# Design review: an antibody Fv against an archaeal FUZ/MON1/HPS1 first Longin domain-containing protein

Target sequence, possibly one domain of the protein: MKVLQDIWIMHKSGIVIFHRPFIESVSPQLFGAMMSALNSFAEQLSEGGLTNFELNNKRITTFKKHNLIFVSYSSKKFNQKKVNRELEKISNKFFKLYSKEVQEYRGQIGVFSKFIDKIKDSLEEYKEVN

Starting Fv, with VH and VL each numbered sequentially: VH: EVQLVESGGGLVKPGGSLKLSCTASGFTIFNAHMSWVRQTPEKRLEWVAFIVQYSDTAYYPDTVKGRFTISRDNAENTLYLQMSSLKSEDTAIYYCARTGDPEKNYWGLGTTLTVSS VL: DIQMTQSPSSLSASLGGRVTITCKASQDIGEVLAWYQHKPGKGPRLLIHYASELAPGIPSRFSGSGSGRDYSFSISNLEPEDVATYYCLQEYNGLSFGAGTKLELK

Structure prediction before any mutation:
Amino acid sequence: MKVLQDIWIMHKSGIVIFHRPFIESVSPQLFGAMMSALNSFAEQLSEGGLTNFELNNKRITTFKKHNLIFVSYSSKKFNQKKVNRELEKISNKFFKLYSKEVQEYRGQIGVFSKFIDKIKDSLEEYKEVN
Amino acid sequence: EVQLVESGGGLVKPGGSLKLSCTASGFTIFNAHMSWVRQTPEKRLEWVAFIVQYSDTAYYPDTVKGRFTISRDNAENTLYLQMSSLKSEDTAIYYCARTGDPEKNYWGLGTTLTVSS
Amino acid sequence: DIQMTQSPSSLSASLGGRVTITCKASQDIGEVLAWYQHKPGKGPRLLIHYASELAPGIPSRFSGSGSGRDYSFSISNLEPEDVATYYCLQEYNGLSFGAGTKLELK
């Protein structure tokens, strides 16, 4: 279901290993705000845990699995259950494809670049306004 | 439109230092993995530094580790390569680049460093 | 420390012809391999990414294939603008370039 906007995949070390942007470039201030919000919910993020909150008039959903945190932006109009389901689907696909590379992560950049092609069915498409 | 413009190249003696700059327009360098790649006089391309998106985490090949430092200034949208303990082998054209995403593959025209006595 | 062995080092071919360049990696790189064109006074230009996929705006007379450690790149229907040096690049772990192949027209 095409309900997700931005997708972030972060290693526990704080490194963003994959990001699919939707509309906006991400300023250091916006990234910092997102990281601050994620840290505020760190105690609630157990293995397999899902949480959500609002930032900048969007719903942010997080899912922790193993050494990774999956984060998505979505419109508040979509049912949270559908958003959760799509984010979990993305996580399952990622581990199926890249479990070895994640366990041995040493700054690889190119290995994850094709992942966007595997998750298009979950992504809301950006329509450029002009 | 996207542009990457390198500057700061020149002539330096062995053991010297130099800082290269790369100013980006048309995209935000904080959002990108960025690299410095050099072309030697023998026409070989060599990666010399890489900085990770959304962080200051950087990687280097052994040939320059400890001598080169990649960094960025997000306010100026500018990438840097600080080079020290320069050797004649460091003589090259230095390119600033964004790679790894075919939709956003960008290269500058390069800036030349010559290390010679 | 992934080493890329590119061959040949130079090629000479006729207009309208076809050339093939190969790269061998020192380990499996999962098809995370690109082919670049480089001309003097310009930055490198991406032609092929992920071993076989054309970059945006690149004509289909450029092609790539391969997997594991073994990759090849071909230009068909050669044109004068194809005179350049060509490089493979792996981005699976770090960045490693092949030594380059200089293409000239007869």
């Amino acid at each position: 279901m095409k309900v997700l906007q931005d997708i972030w995949i972060m290693h526990k070390s704080g490194i963003v290993i994959f990001h699919r942007p939707f509309i906006e470039s991400v300023s250091p201030q916006l990234f910092g705000a997102m990281m601050s919000a994620l840290n505020s919910f760190a105690e609630q993020l157990s293995e397999g845990g899902l949480t959500n909150f609002e930032l900048n008039n969007k719903r942010i959903t997080t899912f922790k699995k193993h050494n990774l945190i999956f984060v998505s932006y979505s419109s508040k109009k979509f049912n949270q259950k559908k958003v959760n389901r799509e984010l979990e689907k993305i996580s399952n696909k990622f581990f199926k494809l890249y479990s070895k590379e994640v366990q041995e992560y040493r700054g690889q950049i190119g290995v994850f670049s094709k992942f966007i092609d595997k998750i298009k069915d979950s992504l809301e498409e950006y329509k450029e306004v002009n | 439109e996207v542009q990457l413009v390198e500057s700061g190249g020149g002539l330096v003696k062995p053991g010297g230092s130099l800082k290269l700059s790369c100013t980006a327009s048309g995209f935000t360098i904080f959002n990108a993995h960025m690299s410095w790649v050099r072309q030697t006089p023998e026409k070989r391309l060599e990666w010399v530094a890489f900085i990770v998106q959304y962080s200051d985490t950087a990687y280097y090949p052994d040939t320059v580790k400890g001598r080169f430092t990649i960094s960025r200034d997000n306010a100026e949208n500018t990438l840097y390569l600080q080079m020290s303990s320069l050797k004649s082998e460091d003589t090259a054209i230095y390119y600033c680049a964004r790679t790894g995403d075919p939709e956003k593959n960008y290269w500058g025209l390069g800036t030349t460093l010559t290390v010679s006595s | 420390d992934i080493q890329m062995t590119q061959s040949p080092s130079s090629l000479s071919a006729s207009l309208g012809g076809r050339v093939t360049i190969t790269c061998k990696a020192s380990q499996d790189i999962g098809e995370v391999l690109a082919w670049y064109q480089h001309k003097p006074g310009k930055g490198p230009r991406l032609l092929i990414h992920y071993a076989s996929e054309l970059a945006p705006g690149i004509p289909s007379r450029f092609s790539g294939s391969g997997s594991g450690r073994d990759y090849s790149f071909s230009i068909s229907n050669l044109e004068p603008e194809d005179v350049a040096t060509y490089y493979c690049l792996q981005e699976y772990n770090g960045l490693s370039f092949g030594a380059g192949t200089k293409l000239e027209l007869k």

All structures and effects on binding described here were computed by structure prediction, not measured in a laboratory.

## VH Tyr54→Gly / VL Tyr92→Arg / VL Leu95→Ile

This mutant's predicted hold on the target was far looser than that of the starting design, which remained the reference. VH Tyr54, in CDR-H2, had nestled among target Trp8, Val16, His19, Val26 and Phe31 and hydrogen-bonded to His19. In CDR-L3, VL Tyr92 had lain against target Glu101 and Val111, hydrogen-bonding to the glutamate, while VL Leu95 only grazed target Ile109.

The mutant could not be placed reliably, so its contacts were unknown. Emptying a largely hydrophobic site with glycine was a plausible cause, though no mutation was isolated.

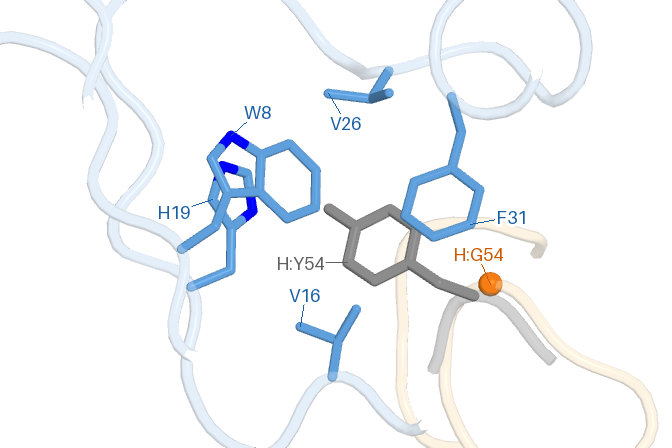
VH Tyr54→Gly overlaid on the reference pose, with the old side chain gray, the new residue orange and target Trp8, Val16, His19, Val26 and Phe31 blue. Only one of the repeated predictions is pictured each time, with dashes for its possible hydrogen bonds; the text follows the consensus of the predictions, so the two can differ.

## VH Phe50→Ile / VH Tyr54→Gln / VL Leu95→Val

When these mutations were introduced, predicted binding weakened sharply, and the reference stood. VH Phe50 and VL Leu95, both beside target Ile109, became smaller. Glutamine at VH 54 could still form hydrogen bonds but lacked the ring that had fitted the target's aromatic and aliphatic side chains. No trustworthy complex emerged to show which loss mattered.

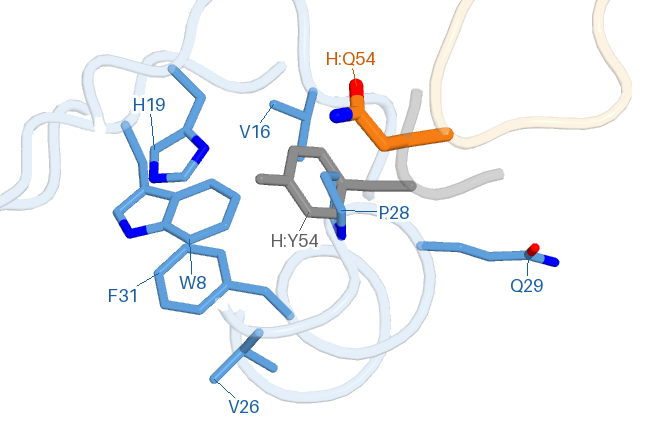
VH Tyr54→Gln near target Trp8, Val16, His19, Val26 and Phe31.

## VH Phe50→Leu

Once leucine was in the sequence, predicted affinity was higher, and this mutant became the reference. Phenylalanine had rested on target Ile109; leucine kept that contact and also reached target Gly107. Elsewhere, VL Glu53 settled against its salt-bridge partner, target Lys114. A smaller, more flexible hydrophobic side chain apparently fitted this target loop better than a flat ring.

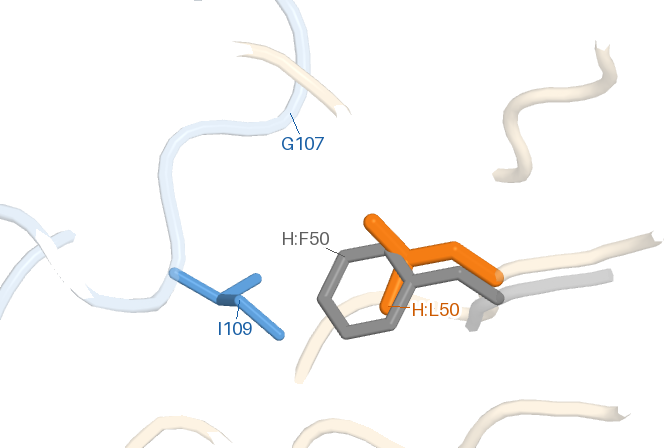
VH Phe50→Leu beside target Gly107 and Ile109.

## VH Gly100→Lys / VL Glu53→Ala / VL Tyr92→Gln

The prediction flagged a large affinity loss, and the mutations were dropped. VH Gly100, in CDR-H3, had skimmed target Ile109, Gly110 and Ser113, where a lysine may have lacked room. Alanine at VL 53 removed the charge that paired with target Lys114, although it also removed a like charge near target Asp117. Glutamine replaced the VL Tyr92 ring that had covered target Glu101 and Val111. Without a dependable model of the complex, these remained untested explanations.

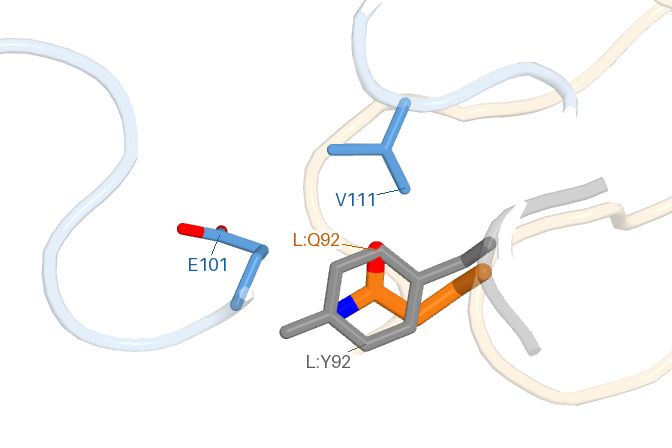
VL Tyr92→Gln overlaid on the reference pose, with target Glu101 and Val111.

## VH Leu50→Ser / VH Tyr54→Thr / VL Glu91→Asp

This combination seemed to hurt badly in the prediction, leaving the reference unchanged. Small polar residues replaced VH Leu50, over target Gly107 and Ile109, and VH Tyr54, in the site around target Trp8. VL Glu91 had leaned on target Ile109 and made a backbone-to-backbone hydrogen bond with target Gly110, which aspartate could in principle retain. The binding geometry was uncertain. Lost hydrophobic packing was a reasonable inference, but VH Tyr54 had again changed only alongside other residues.

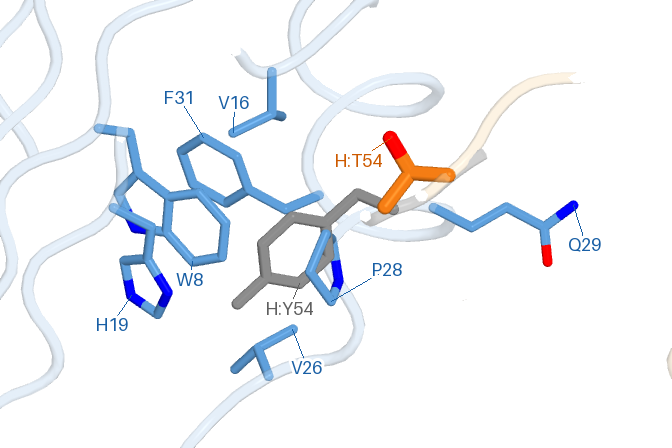
VH Tyr54→Thr near target Trp8, Val16, His19, Val26 and Phe31.

## VH His33→Tyr

The computed effect of this CDR-H1 mutation was a looser hold, and it was not kept. Tyrosine preserved histidine's packing against target Ile109 and added hydrogen bonds to target Tyr105 and the Val16 backbone. However, hydrogen bonds from VH Thr28 to target Ser25 and from VL Tyr50 to the target Val111 backbone disappeared, as did the packing of VL Glu53 against target Lys114. The larger ring may have shifted the Fv, gaining local contacts at the expense of distant ones.

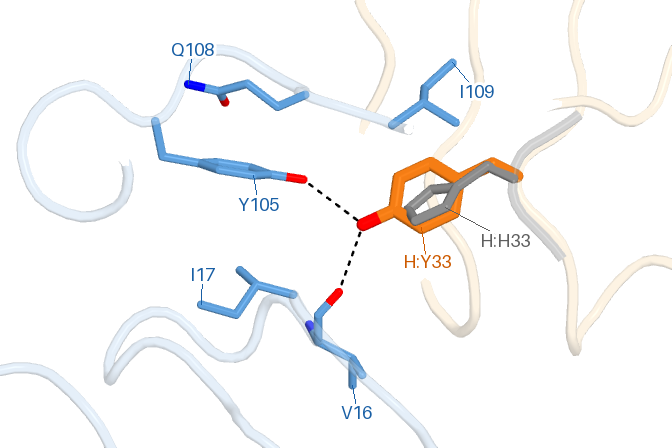
VH His33→Tyr with target Val16, Tyr105 and Ile109.

## VH Glu103→Arg

With arginine introduced here, predicted binding improved, and the mutant became the reference. The CDR-H3 glutamate had made no lasting target contact. Arginine formed a salt bridge with Asp117 and a hydrogen bond to the Ser113 backbone, both in a helical part of the target. Supplying a complementary charge probably outweighed the loss of packing between VH Asn31 and target Ser25.

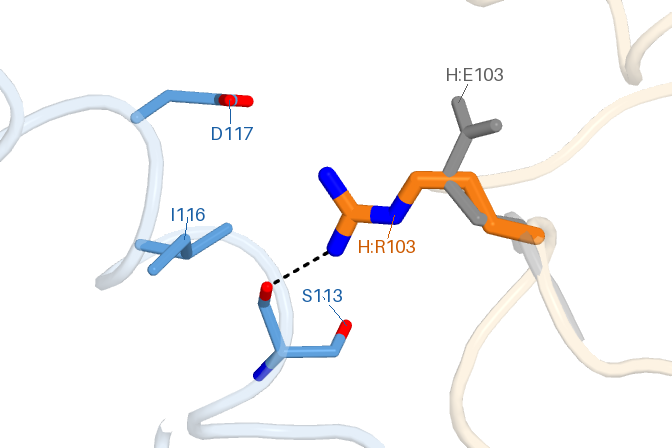
VH Glu103→Arg with target Ser113, Ile116 and Asp117.

## VH Arg103→Lys

Once lysine took that place, predicted affinity was lower, so arginine stayed. Lysine retained the salt bridge to target Asp117 but lost the Ser113 backbone bond and lay near the like charge of target Lys120. VL Glu91 also lost its packing on target Ile109. Positive charge alone did not seem sufficient; arginine's broader hydrogen-bonding group may have suited the site better.

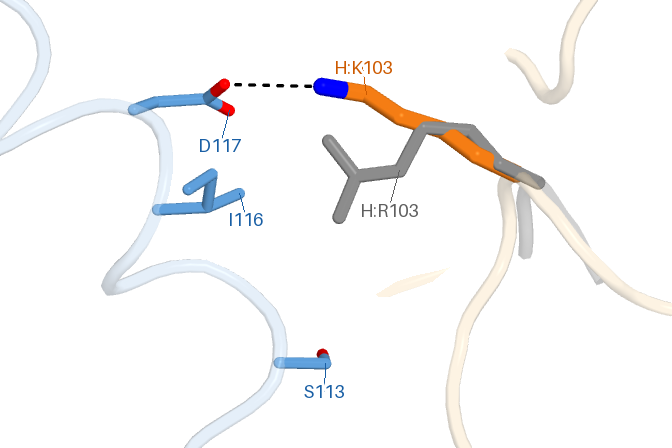
VH Arg103→Lys with target Ser113, Ile116 and Asp117.

## VH Leu50→Ala

This truncation was flagged as a predicted affinity loss, and leucine was retained. Alanine no longer reached target Ile109, and VL Glu91 slipped from that residue onto target Gly110. VH Thr28 and VH Gly100 lost their hydrogen bonds to target Ser25 and Ser113, respectively. New contacts from VH Thr57 to target Ile15 and from the VL Tyr92 backbone to target Gln108 did not compensate. Since leucine had also outperformed phenylalanine, the position appeared to prefer intermediate bulk.

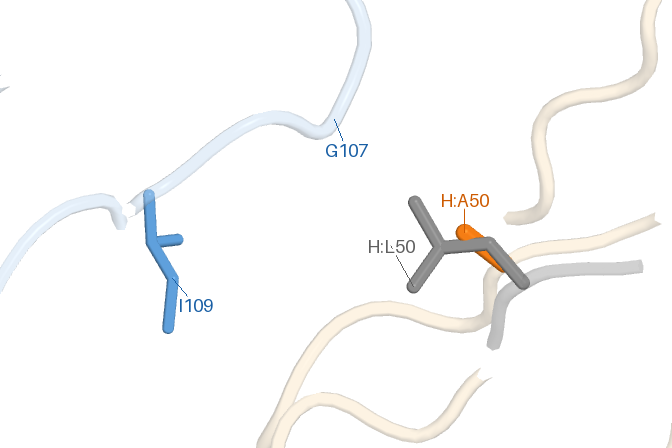
VH Leu50→Ala beside target Gly107 and Ile109.

## VH His33→Asn / VL Asn93→Leu / VL Gly94→Leu

These mutations seemed to help predicted binding, and all three entered the reference. VH Asn33 kept histidine's contact with target Ile109. The two CDR-L3 residues had only brushed the target loop, but now VL Leu93 lay against its Arg106 and VL Leu94 formed a backbone-to-backbone hydrogen bond with its Gly107. Closer engagement of that loop could explain the gain, although no single mutation could be credited.

VH Thr57 also regained target Ile15. VH Arg103 came near target Lys120, suggesting that a like charge there was tolerable.

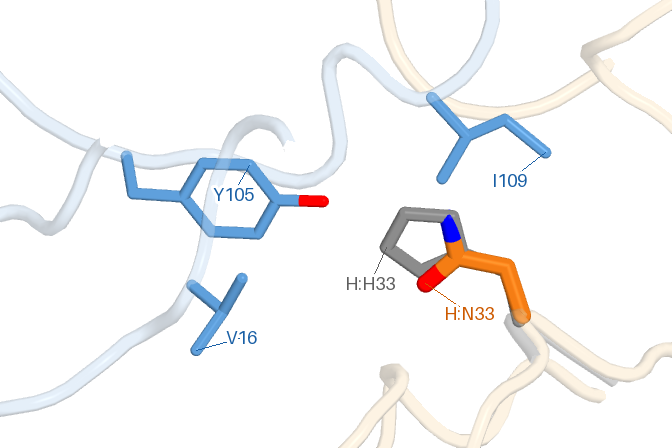
VH His33→Asn with target Val16, Tyr105 and Ile109.

## VL Tyr92→Arg

The modelled hold was neither appreciably tighter nor looser, and the reference kept tyrosine. Arginine exchanged ring packing on target Glu101 and Val111 for a salt bridge with Glu101, while VH Tyr59 lost contact with target Gly107. The gain and losses apparently balanced. Although the background differed, this made VL Tyr92→Arg a less likely cause of the first mutant's decline and pointed further toward VH Tyr54→Gly.

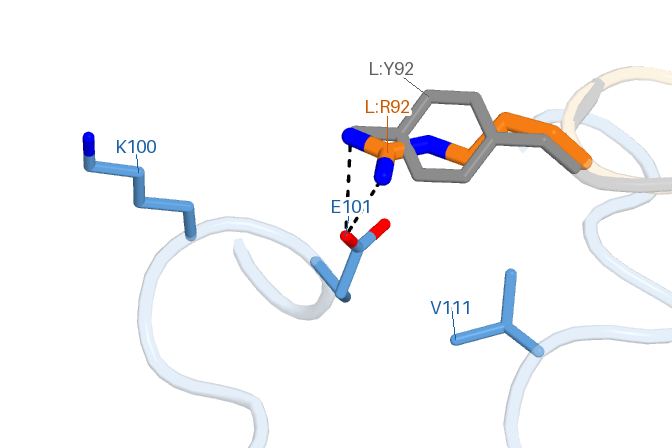
VL Tyr92→Arg with target Lys100, Glu101 and Val111.

## VH Tyr59→Phe

When phenylalanine was introduced, predicted binding stayed about the same, and the reference was retained. The CDR-H2 ring still lay along target Arg106 and Gly107 and now also touched target Tyr105. The hydroxyl therefore seemed dispensable, and the added contact brought no clear benefit.

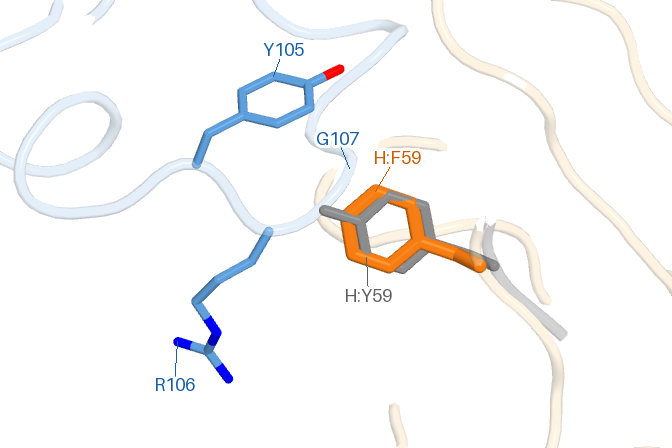
VH Tyr59→Phe with target Tyr105, Arg106 and Gly107.

## VH Gly26→Tyr

With tyrosine at this CDR-H1 position, computed affinity was essentially unchanged, and the mutation was not carried forward. The glycine backbone had hydrogen-bonded to Asn130, the last residue of the target sequence, whereas tyrosine found no consistent partner. A bond to a potentially mobile chain end may have been worth little.

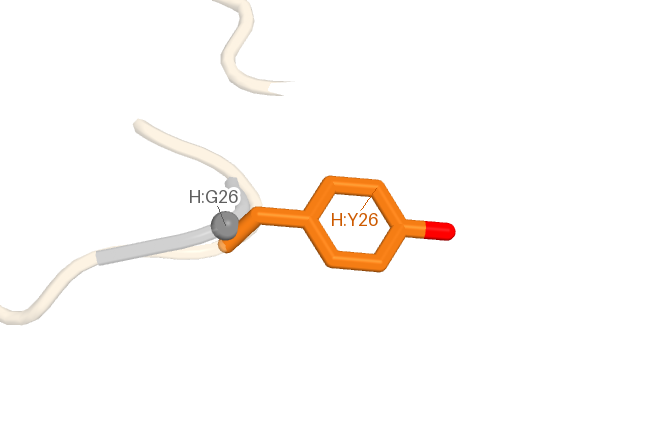
VH Gly26→Tyr, with no target residue close enough to draw.

## VH Arg103→Gly / VL Tyr92→Asp / VL Leu93→Pro

The prediction flagged a severe affinity loss, and the reference stood. Glycine removed the side chain that paired with target Asp117. Aspartate put a negative charge where VL Tyr92 had met target Glu101 and Val111. Proline replaced the leucine resting on target Arg106 and may have distorted CDR-L3. No credible binding arrangement was obtained, and the effects could not be separated.

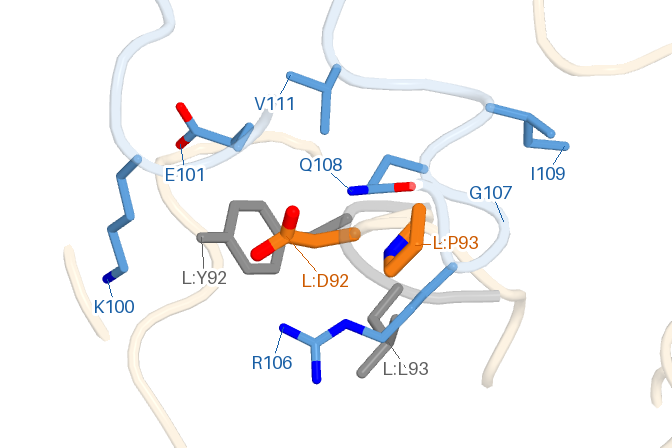
VL Tyr92→Asp / VL Leu93→Pro overlaid on the reference pose, with target residues including Glu101, Arg106, Gly107 and Val111.

## VH His33→Asn / VH Phe50→Leu / VH Glu103→Arg / VL Asn93→Leu / VL Gly94→Leu

The best design carried these five mutations and was predicted to bind far better than the starting Fv, with a confidently modelled interface.

Final sequence: VH: EVQLVESGGGLVKPGGSLKLSCTASGFTIFNANMSWVRQTPEKRLEWVALIVQYSDTAYYPDTVKGRFTISRDNAENTLYLQMSSLKSEDTAIYYCARTGDPRKNYWGLGTTLTVSS VL: DIQMTQSPSSLSASLGGRVTITCKASQDIGEVLAWYQHKPGKGPRLLIHYASELAPGIPSRFSGSGSGRDYSFSISNLEPEDVATYYCLQEYLLLSFGAGTKLELK

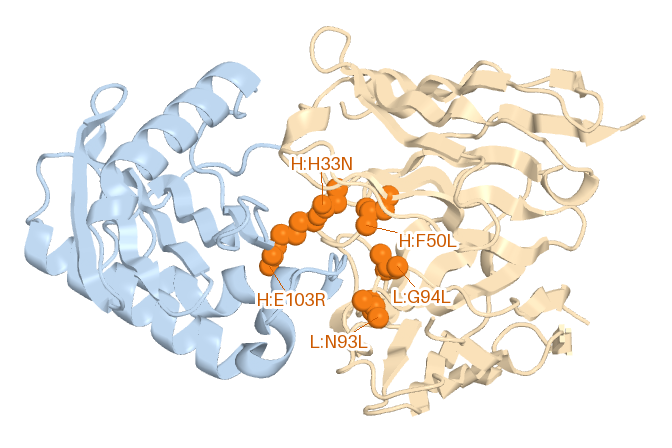
The whole final complex, with the target pale blue, the binder pale orange and side chains that differ from the start as orange spheres.

## What the predictions favored

The favored designs filled the target's Trp8, Val16, His19, Val26 and Phe31 site with VH Tyr54, while VH Phe30 covered neighboring target Ser27, Pro28 and Phe31. Every mutant lacking that tyrosine fared far worse, though each carried other mutations.

Around target Ile109, the predictions preferred a medium hydrophobic side chain at VH 50 and a residue more compact than tyrosine at VH 33. Leucines at VL 93 and VL 94, adopted together with VH Asn33, engaged target Arg106 and Gly107, and the VL Glu91 backbone held target Gly110. On the helical surface, arginine was the best residue tried at VH 103 opposite target Asp117, and acidic VL Glu53 paired with target Lys114.

Tyrosine at VH 26, phenylalanine at VH 59 and arginine at VL 92 were tolerated without gain. The predictions argued against alanine at VH 50, tyrosine at VH 33, lysine in place of VH Arg103, and stripping several established contacts at once.